Mutating an antibody Fv against a Vibrio site-specific integrase

The target was a site-specific integrase from Vibrio, possibly a single domain of it: MTLLRQQLIDEMAVRRFSPKTHASYLRWVKELSTTYDLSPDLLTDQQISVYLRTLTTERSLSSSTCAQALNAILFFYRAVLNREF

The starting Fv, numbered sequentially along each chain: VH: QVQLQQSGTELMRPGASVKISCKAFGYTLTFSAMNWMKQRPGQGLDWIGYILPLGGVSTNNRKFKGKATLTVDRSSSTAYMELSSLTSEDSAVYYCARIDADINAFAYWGQGTLVTVSA VL: DIVLTQSPTYLAVSLGQRATISCRASESVTRGDSDQLHWYQQKPGQPPKLLIYRASNLASGIPARFSGSGSRTDFTLTINPVETDDVATYYCQQYVDGRSTFGSGTKLEIK

Modelled complex:
């Protein structure tokens, strides 16, 4: 959603994340949302876990890339939604 | 722009299995969930569950655990639902549907597949 | 699961008058700043058609005589004025916690 996207940008800006990290985090959160066609605040912990699992099992992404995805998603839920999982 | 086309009517006997299809047009079915609904004659709608094309992972409503099996063939952009051990309770119209990501609601529906189970 | 209770089950309204359909959720369907309650119209032999999304937003191609209101657990679909094309069954629906449910439906008829 546009509001959540802007909130993510703002939280990263306060922490002075690099432009590369900005682009990466926005992309991972958008891909998570697109997997279910639902705003990320509507997703359950189980849905998020399933998405993360597909990155290794179906897409065969490197461990560093999967770590990037996990970091982006954890940051979004903690910083924007005040949510732990 | 998104179109969902379902397979045709199925006339079945109790105890059999049936597999119905939902082919997506307009965009690839590569990454987004496909949902399924059941509607018995003159009744409301029951959400069955969804299948994620990536990974082939499905989640079903507890009411349909063991009854409905959801699969997908990404190369043909076709989702499938198999109903097993058919009874008269399975006689219904079955719909596939997709959420529009911007609105979070089922904006795209297949035309429905009638399944009739009779002795 | 979140139970959606619609009232009335059957509604007869004269042409040109206002129809009001209620949907009550057993738990709040508000997530963030958004009420995740949607309304659909279904005519015999057809799939449901989206009318209103997120409580009050008119879906593309839907006439302005359809409107939605409410928040949290109490929601209303209003049709004003009712036309002959509006004879149908109406459903509310939610999808907030990974599991979707529909209301039981309201059948609208013309007097």
């Amino acid at each position: 959603m546009t509001l959540l996207r802007q909130q993510l940008i703002d939280e990263m800006a306060v922490r002075r994340f690099s432009p590369k990290t900005h682009a990466s985090y926005l992309r991972w959160v958008k891909e998570l949302s697109t997997t279910y066609d639902l705003s990320p605040d509507l997703l359950t912990d189980q849905q998020i876990s399933v998405y993360l699992r597909t990155l290794t099992t179906e897409r065969s992404l490197s461990s560093s890339t999967c770590a990037q995805a996990l970091n982006a998603i954890l940051f979004f839920y903690r910083a924007v939604l005040n949510r732990e999982f | 722009q998104v179109q969902l086309q379902q397979s045709g009517t199925e006339l079945m006997r109790p105890g059999a299995s049936v597999k119905i299809s939902c082919k997506a047009f307009g965009y690839t079915l590569t990454f987004s969930a496909m949902n399924w609904m059941k509607q018995r004659p003159g009744q409301g709608l029951d959400w069955i569950g969804y299948i994620l094309p990536l990974g082939g992972v499905s989640t079903n409503n507890r009411k349909f655990k063991g009854k409905a099996t959801l699969t997908v063939d990404r190369s043909s952009s076709t989702a499938y639902m198999e109903l097993s051990s058919l009874t008269s309770e399975d006689s219904a119209v079955y719909y596939c549907a997709r959420i529009d990501a911007d609105i979070n609601a089922f904006a795209y529906w297949g035309q429905g597949t009638l399944v009739t189970v009779s002795a | 699961d979140i139970v959606l209770t619609q009232s009335p089950t059957y509604l007869a309204v004269s042409l040109g008058q206002r129809a009001t359909i209620s949907c009550r959720a057993s738990e709040s369907v508000t997530r963030g700043d958004s009420d995740q309650l949607h309304w659909y119209q279904q005519k015999p032999g057809q799939p449901p058609k989206l009318l209103i999304y997120r409580a009050s937003n008119l879906a593309s191609g839907i006439p302005a005589r359809f409107s939605g209101s409410g928040s949290r657990t109490d929601f209303t679909l209003t049709i004003n004025p009712v036309e002959t094309d509006d004879v149908a069954t109406y459903y509310c629906q939610q999808y907030v916690d990974g599991r979707s449910t529909f209301g039981s439906g309201t059948k609208l008829e013309i007097k």

Every structure and outcome here reflects a computed view of the interface, not a laboratory measurement.

1. With H:S32→L + H:D102→Y, the predicted interaction lost much of its strength against the parent, the best design so far (H: and L: mark the binder's heavy and light chains; target residues have no prefix). H:S32 had hydrogen-bonded to D37 and the backbone of T34, whereas H:D102 only grazed M1. The candidate could not be placed reliably on the target. A leucine side chain can make neither hydrogen bond, which may have contributed.

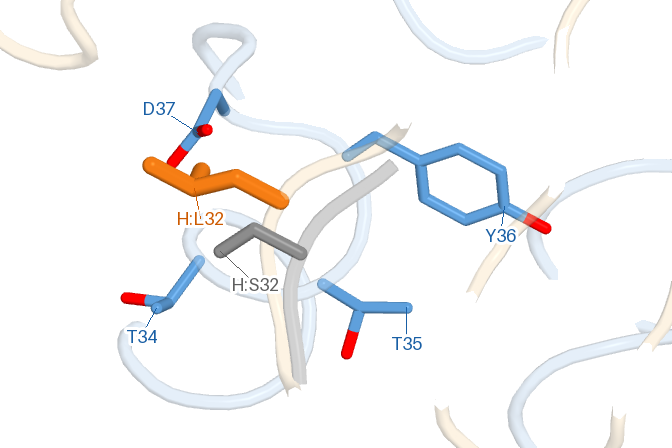
H:S32→L overlaid on the parent's pose near T34 and D37, with the old side chain gray, the new one orange and target residues blue. Throughout, dashed lines are the polar contacts of just the one model drawn; the text counts only contacts that most of the models share.

2. The L:V96→F + L:G98→W candidate was dropped, as it was predicted to bind far worse. Both original residues lay in light-chain CDR3 and brushed L42, with L:G98 also close to T44 and Q47. No dependable binding mode emerged, perhaps because two aromatic rings needed more room than this edge of the interface offered.

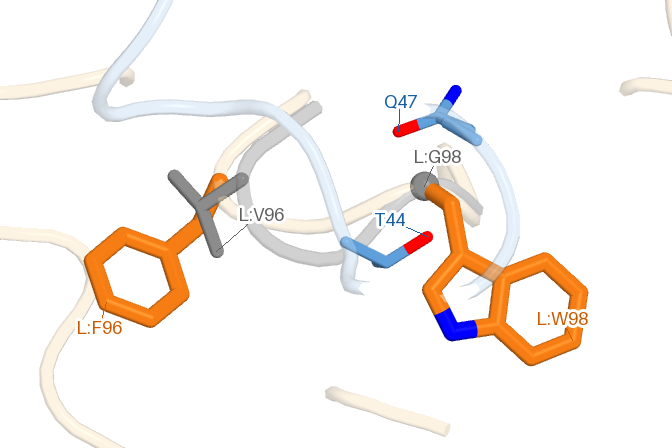
L:V96→F + L:G98→W overlaid on the parent's pose, beside T44 and Q47.

3. H:F31→N + H:Y50→L merited a look because it impaired predicted binding. Heavy position 31 stayed in marginal contact with T34 and T35. In CDR2, however, H:Y50 had rested against Y36 and hydrogen-bonded to Q47, and the shorter leucine, lacking both ring and hydroxyl, kept neither contact. That loss was the likelier cause.

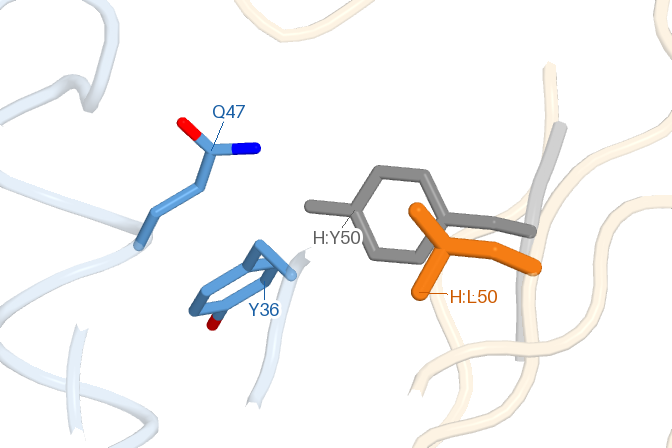
H:Y50→L with target residues Y36 and Q47.

4. The modelled interaction of H:Y50→D + L:D97→N was far weaker than the parent's. L:D97 had only skimmed T44, so suspicion fell on the exchange of H:Y50 for a short, charged side chain poorly suited to covering Y36. The complex was too uncertain for new contacts to be read.

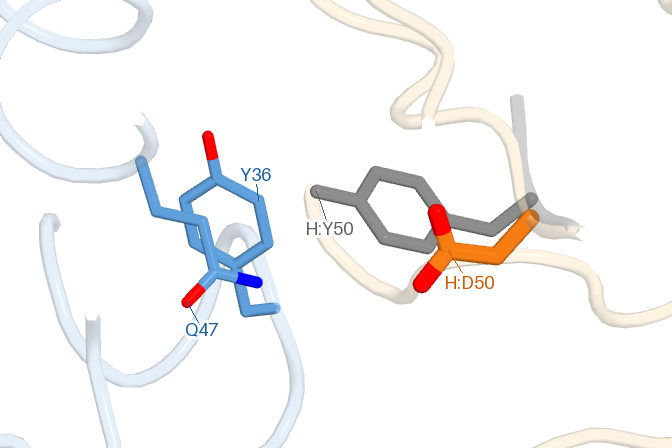
H:Y50→D superimposed on the parent's pose, near Y36 and Q47.

5. The H:Y50→S + L:G32→R + L:V96→W candidate was set aside, with far poorer predicted binding. In the parent, L:G32 had no lasting contact and L:V96 only a faint one with L42. Serine was probably too small to replace H:Y50 against Y36 and Q47, but with three mutations and no trustworthy placement, the blame could not be divided.

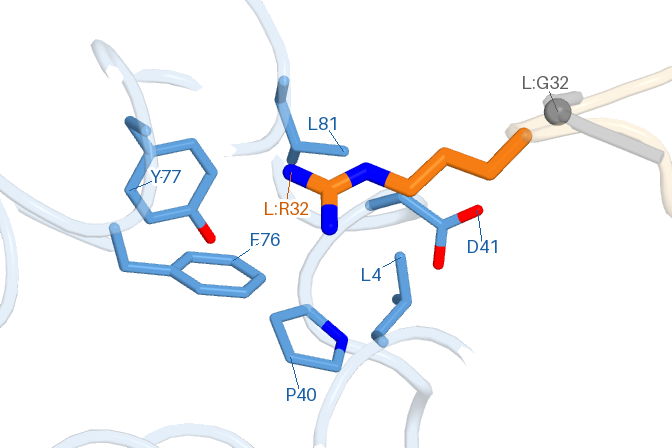
L:G32→R superimposed on the parent's pose, near target L4, D41 and L81.

6. H:N104→D + L:G98→S was of interest because it severely reduced computed binding. H:N104, in CDR3, had leaned on L42, and L:G98 lay at the fringe of the same residue. The candidate found no settled orientation. A new charge beside a leucine, or crowding where glycine had been, could have been responsible.

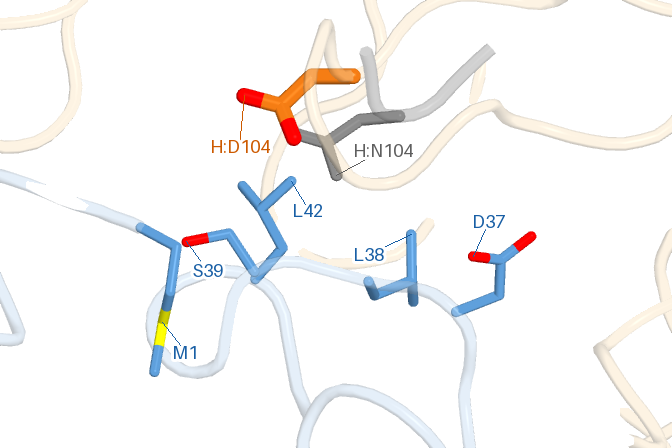
H:N104→D with D37, L38, S39 and L42.

7. With H:S32→R + H:A33→V, the predicted interaction gained strength, and this candidate became the parent. In CDR1, H:R32 traded the serine's hydrogen bonds for a salt bridge to D37 and packing against T34. H:V33 kept the backbone hydrogen bond to T35 and added contact with Y36, although H:L52 lost its hold on T35 and Y36. Charge pairing and a slightly larger nonpolar side chain both plausibly suited this stretch, but neither was tested alone.

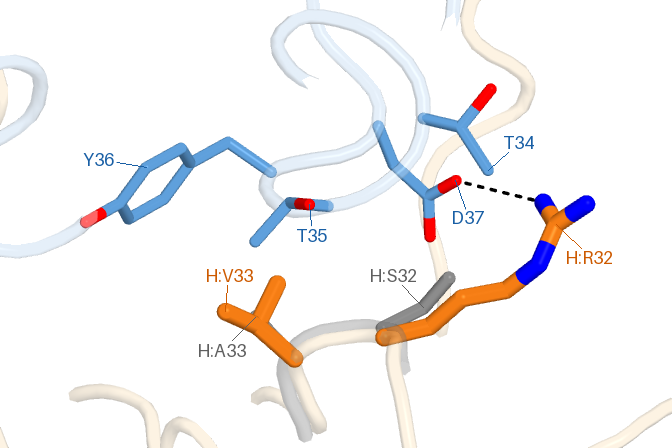
H:S32→R + H:A33→V with T34, T35, Y36 and D37.

8. The H:P53→R + H:I103→L + L:G32→R candidate was kept as the new parent, being predicted to bind better. Neither heavy position engaged the target consistently before or after. L:R32, in CDR1, reached where glycine could not, lying against D41 and L81 and hydrogen-bonding to the backbone of V80. Meanwhile H:R32 moved its salt bridge from D37 to E31 and gained contact with T35, while H:V33 met D37 and lost its backbone bond to T35. The new light-chain contacts probably helped, which suggested that the other mutations had undermined candidate 5.

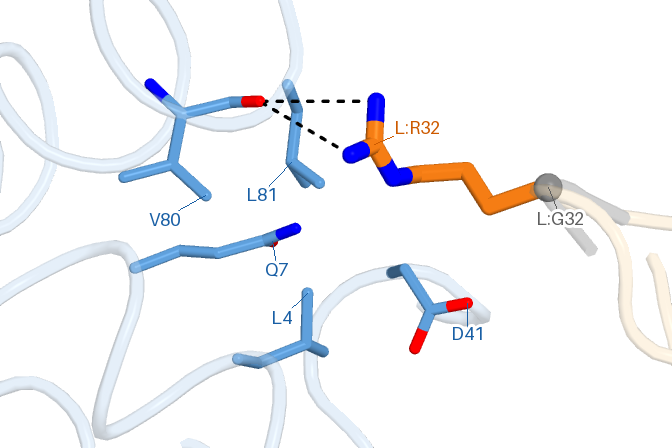
L:G32→R with D41, V80 and L81.

9. H:Y50→W + H:G55→Y deserved attention because it greatly impaired predicted binding. Tryptophan still covered Y36 but lost the hydrogen bond to Q47. H:Y55 pressed against T54, E58 and R59, where glycine had merely grazed E58. Added contact therefore did not ensure improvement; the missing bond, or strain from replacing a loop glycine, may have outweighed it.

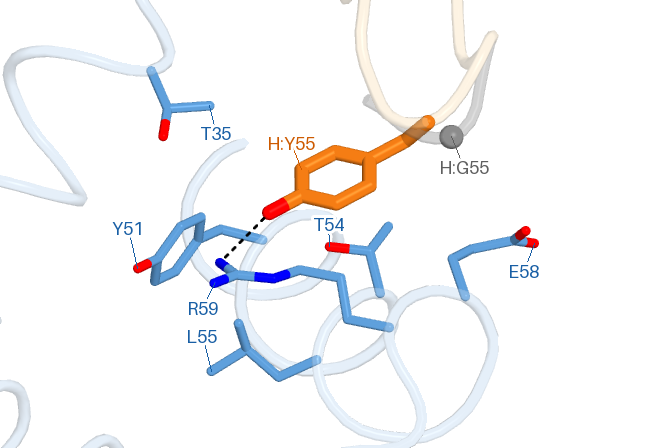
H:G55→Y with T54, E58 and R59.

10. The computed interaction of H:R32→Q + H:G55→K + H:R98→M fell far below the parent's. The two arginines had formed salt bridges, H:R32 with E31 and H:R98 with D37, which neutral replacements could not supply. Any attraction between the new lysine and nearby E58 apparently failed to compensate, though no reliable structure was available to check.

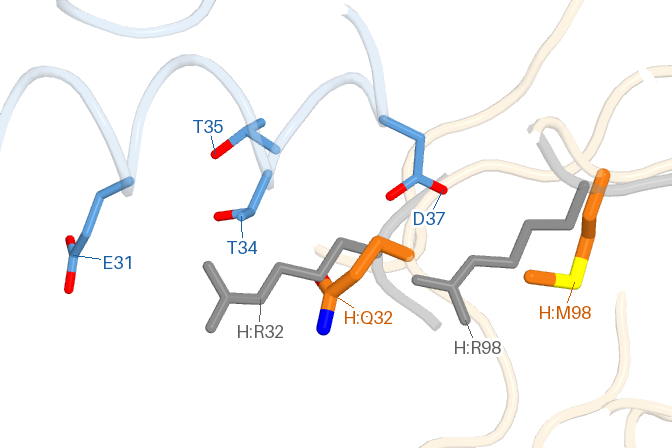
H:R32→Q + H:R98→M with E31, T34, T35 and D37.

11. The H:L52→A + H:D100→E + L:Y95→E candidate was discarded, with much weaker binding expected. In this parent, H:L52 lay against T35 and Y36, L:Y95 covered L38, and H:D100 just reached D37. The candidate's placement was unresolved. Removing nonpolar surface while extending an acid toward another acid offered a plausible explanation.

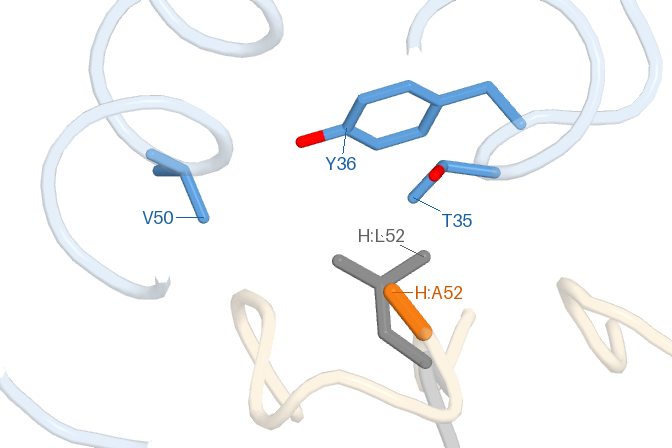
H:L52→A with T35, Y36 and V50.

12. H:L54→P + L:R32→P was instructive because it lowered predicted binding. H:P54 kept E58 but lost R59, and L:P32 kept D41 but lost L81 and the bond to V80. Heavy CDR1 also shifted its contacts: H:F31 met E58 and R59, and H:V33 regained its bond to T35, but H:R32 lost its salt bridge. Proline's short reach and rigid backbone may both have mattered.

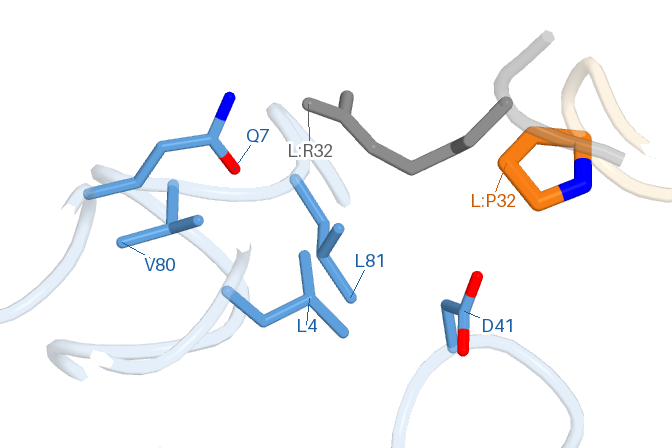
L:R32→P with D41, V80 and L81.

13. With H:D100→G + L:R32→Y, the modelled interaction grew stronger, and both mutations passed into the new parent. L:Y32 gave up the hydrogen bond to V80 but spread across target L3, L4, D41 and L81, and neighbouring L:D33 also reached target L3. An aromatic ring seemed well matched to this leucine-rich patch. H:G100 made no stable contact and H:A101 drew away from D37, yet removing an acid near D37 may have helped too.

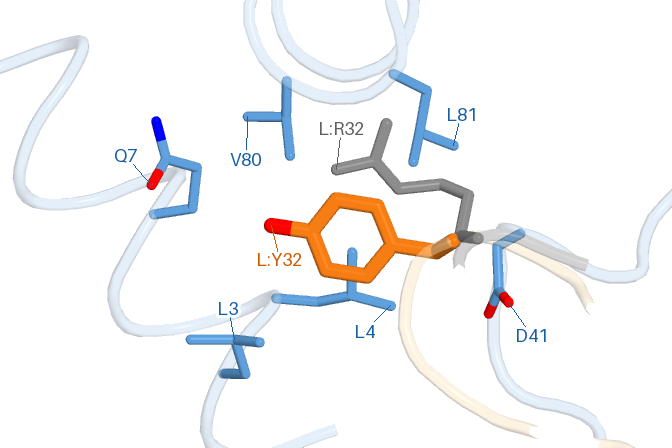
L:R32→Y with target L3, L4, D41 and L81.

14. The H:G55→F + L:Y32→D candidate was dropped for weaker predicted binding. L:D32 still touched D41 and L81, but it no longer reached target L3 or L4 and placed its negative charge close to that of D41. H:F55 gained T54, while H:L54 lost R59 and L:D33 lost target L3. Repulsion and reduced nonpolar contact were the likely costs.

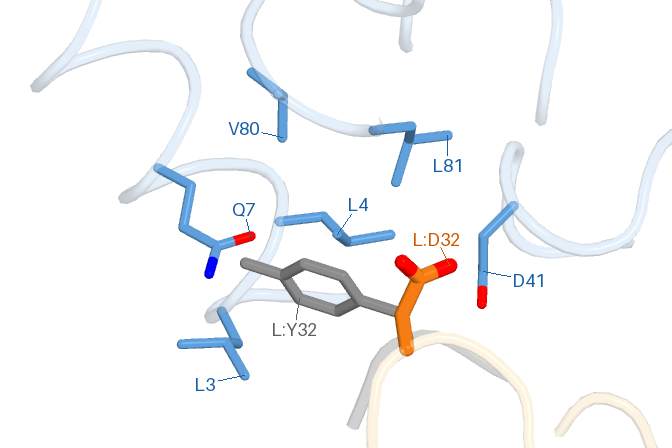
L:Y32→D with target L3, L4, D41 and L81.

15. H:Y50→R + H:N104→S merited a look because it sharply reduced computed binding. In this parent, H:N104 nestled against L38 and L42 and hydrogen-bonded to both the backbone and side chain of S39. Serine was probably too short to do the same, and arginine a poor substitute for the ring beside Y36. No convincing complex was obtained.

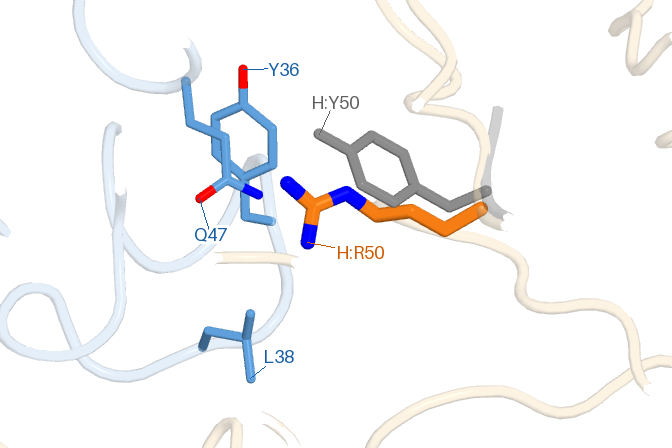
H:Y50→R laid over the parent's pose, near Y36, L38 and Q47.

16. The predicted interaction of H:Y50→R + H:I99→E + L:R31→L lost a great deal of strength. Besides the contacts of H:Y50, the mutations put at risk those of H:I99 with D37 and L38, and of L:R31 with L42. Glutamate would be expected to suit neither an acidic nor a nonpolar neighbour, but the candidate's geometry was too doubtful to confirm this.

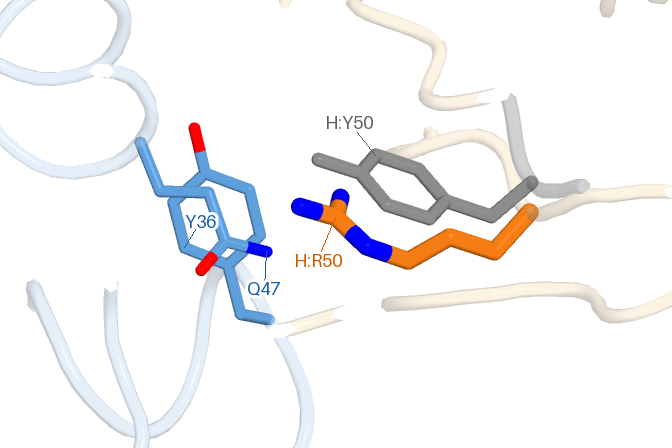
H:Y50→R laid over the parent's pose, beside Y36 and Q47.

17. The H:R32→Q + H:R98→Q candidate was rejected, as it was predicted to bind worse. H:Q32 retained only contact with T34, and H:Q98 no longer held the target. Glutamine is long and polar but uncharged, so the result pointed to the value of the salt bridges to E31 and D37, without separating them.

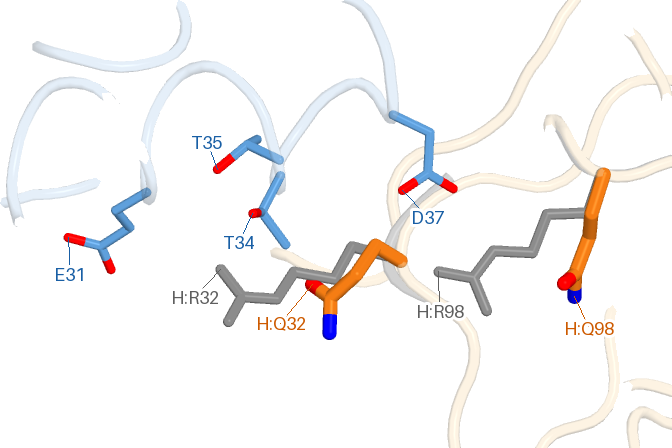
H:R32→Q + H:R98→Q with E31, T34, T35 and D37.

18. H:L54→V + L:Y95→V was of interest because it weakened modelled binding. H:V54 touched E58 instead of R59, and L:V95 still met L38. Elsewhere, H:V57 lost V50 while L:Y32 gained Q7. The smaller side chains may have fitted less snugly, but these exchanges did not clearly explain the decline.

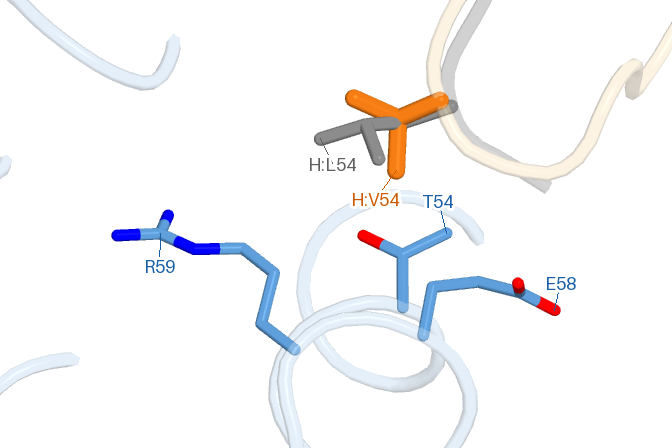
H:L54→V with T54, E58 and R59.

Candidate 13 was the best design overall, with a confidently modelled interface and far better predicted binding than the start. It carried H:S32→R + H:A33→V + H:P53→R + H:D100→G + H:I103→L + L:G32→Y.

Its sequence was: VH: QVQLQQSGTELMRPGASVKISCKAFGYTLTFRVMNWMKQRPGQGLDWIGYILRLGGVSTNNRKFKGKATLTVDRSSSTAYMELSSLTSEDSAVYYCARIGADLNAFAYWGQGTLVTVSA VL: DIVLTQSPTYLAVSLGQRATISCRASESVTRYDSDQLHWYQQKPGQPPKLLIYRASNLASGIPARFSGSGSRTDFTLTINPVETDDVATYYCQQYVDGRSTFGSGTKLEIK

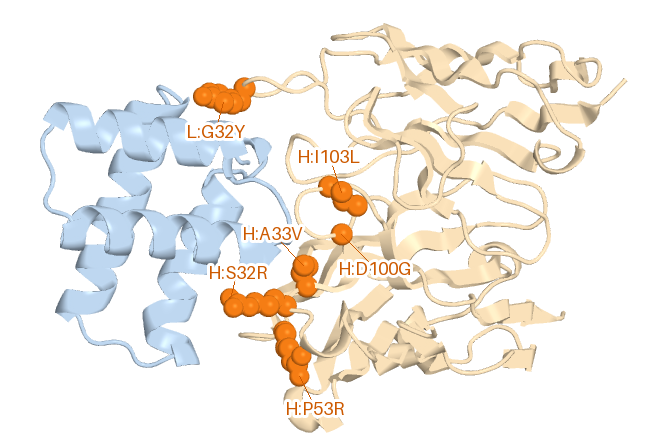
The final complex, with the target pale blue, the binder pale orange and side chains that differ from the start as orange spheres.

The predictions favoured a binder that met this target's acids with positive charge and its leucines with nonpolar surface. Because mutations always came in groups, the preference at each position remained an inference. Arginine suited heavy positions 32 and 98, opposite E31 and D37, and framework H:R74 paired with E58. Around Y36, the preferred residues were a compact valine at heavy 33 and tyrosine at heavy 50, which also bonded to Q47; every candidate that replaced H:Y50 fared worse. H:I99 and L:Y95 covered L38, neutral H:N104 bonded to S39, and L:R31, L:Q36 and L:V96 gathered around L42. Aliphatic H:L52, H:L54 and H:V57 lay against Y36, R59 and V50, respectively. Light position 32 did best with a large side chain, especially tyrosine, reaching the patch formed by target L3, L4 and L81.

The same predictions argued against neutralizing H:R32 and H:R98, placing acids near D37, L38, D41 or L42, and putting proline or smaller side chains at established contacts. They also gave no support to adding bulk at H:G55, L:V96 or L:G98, even where it created new contacts.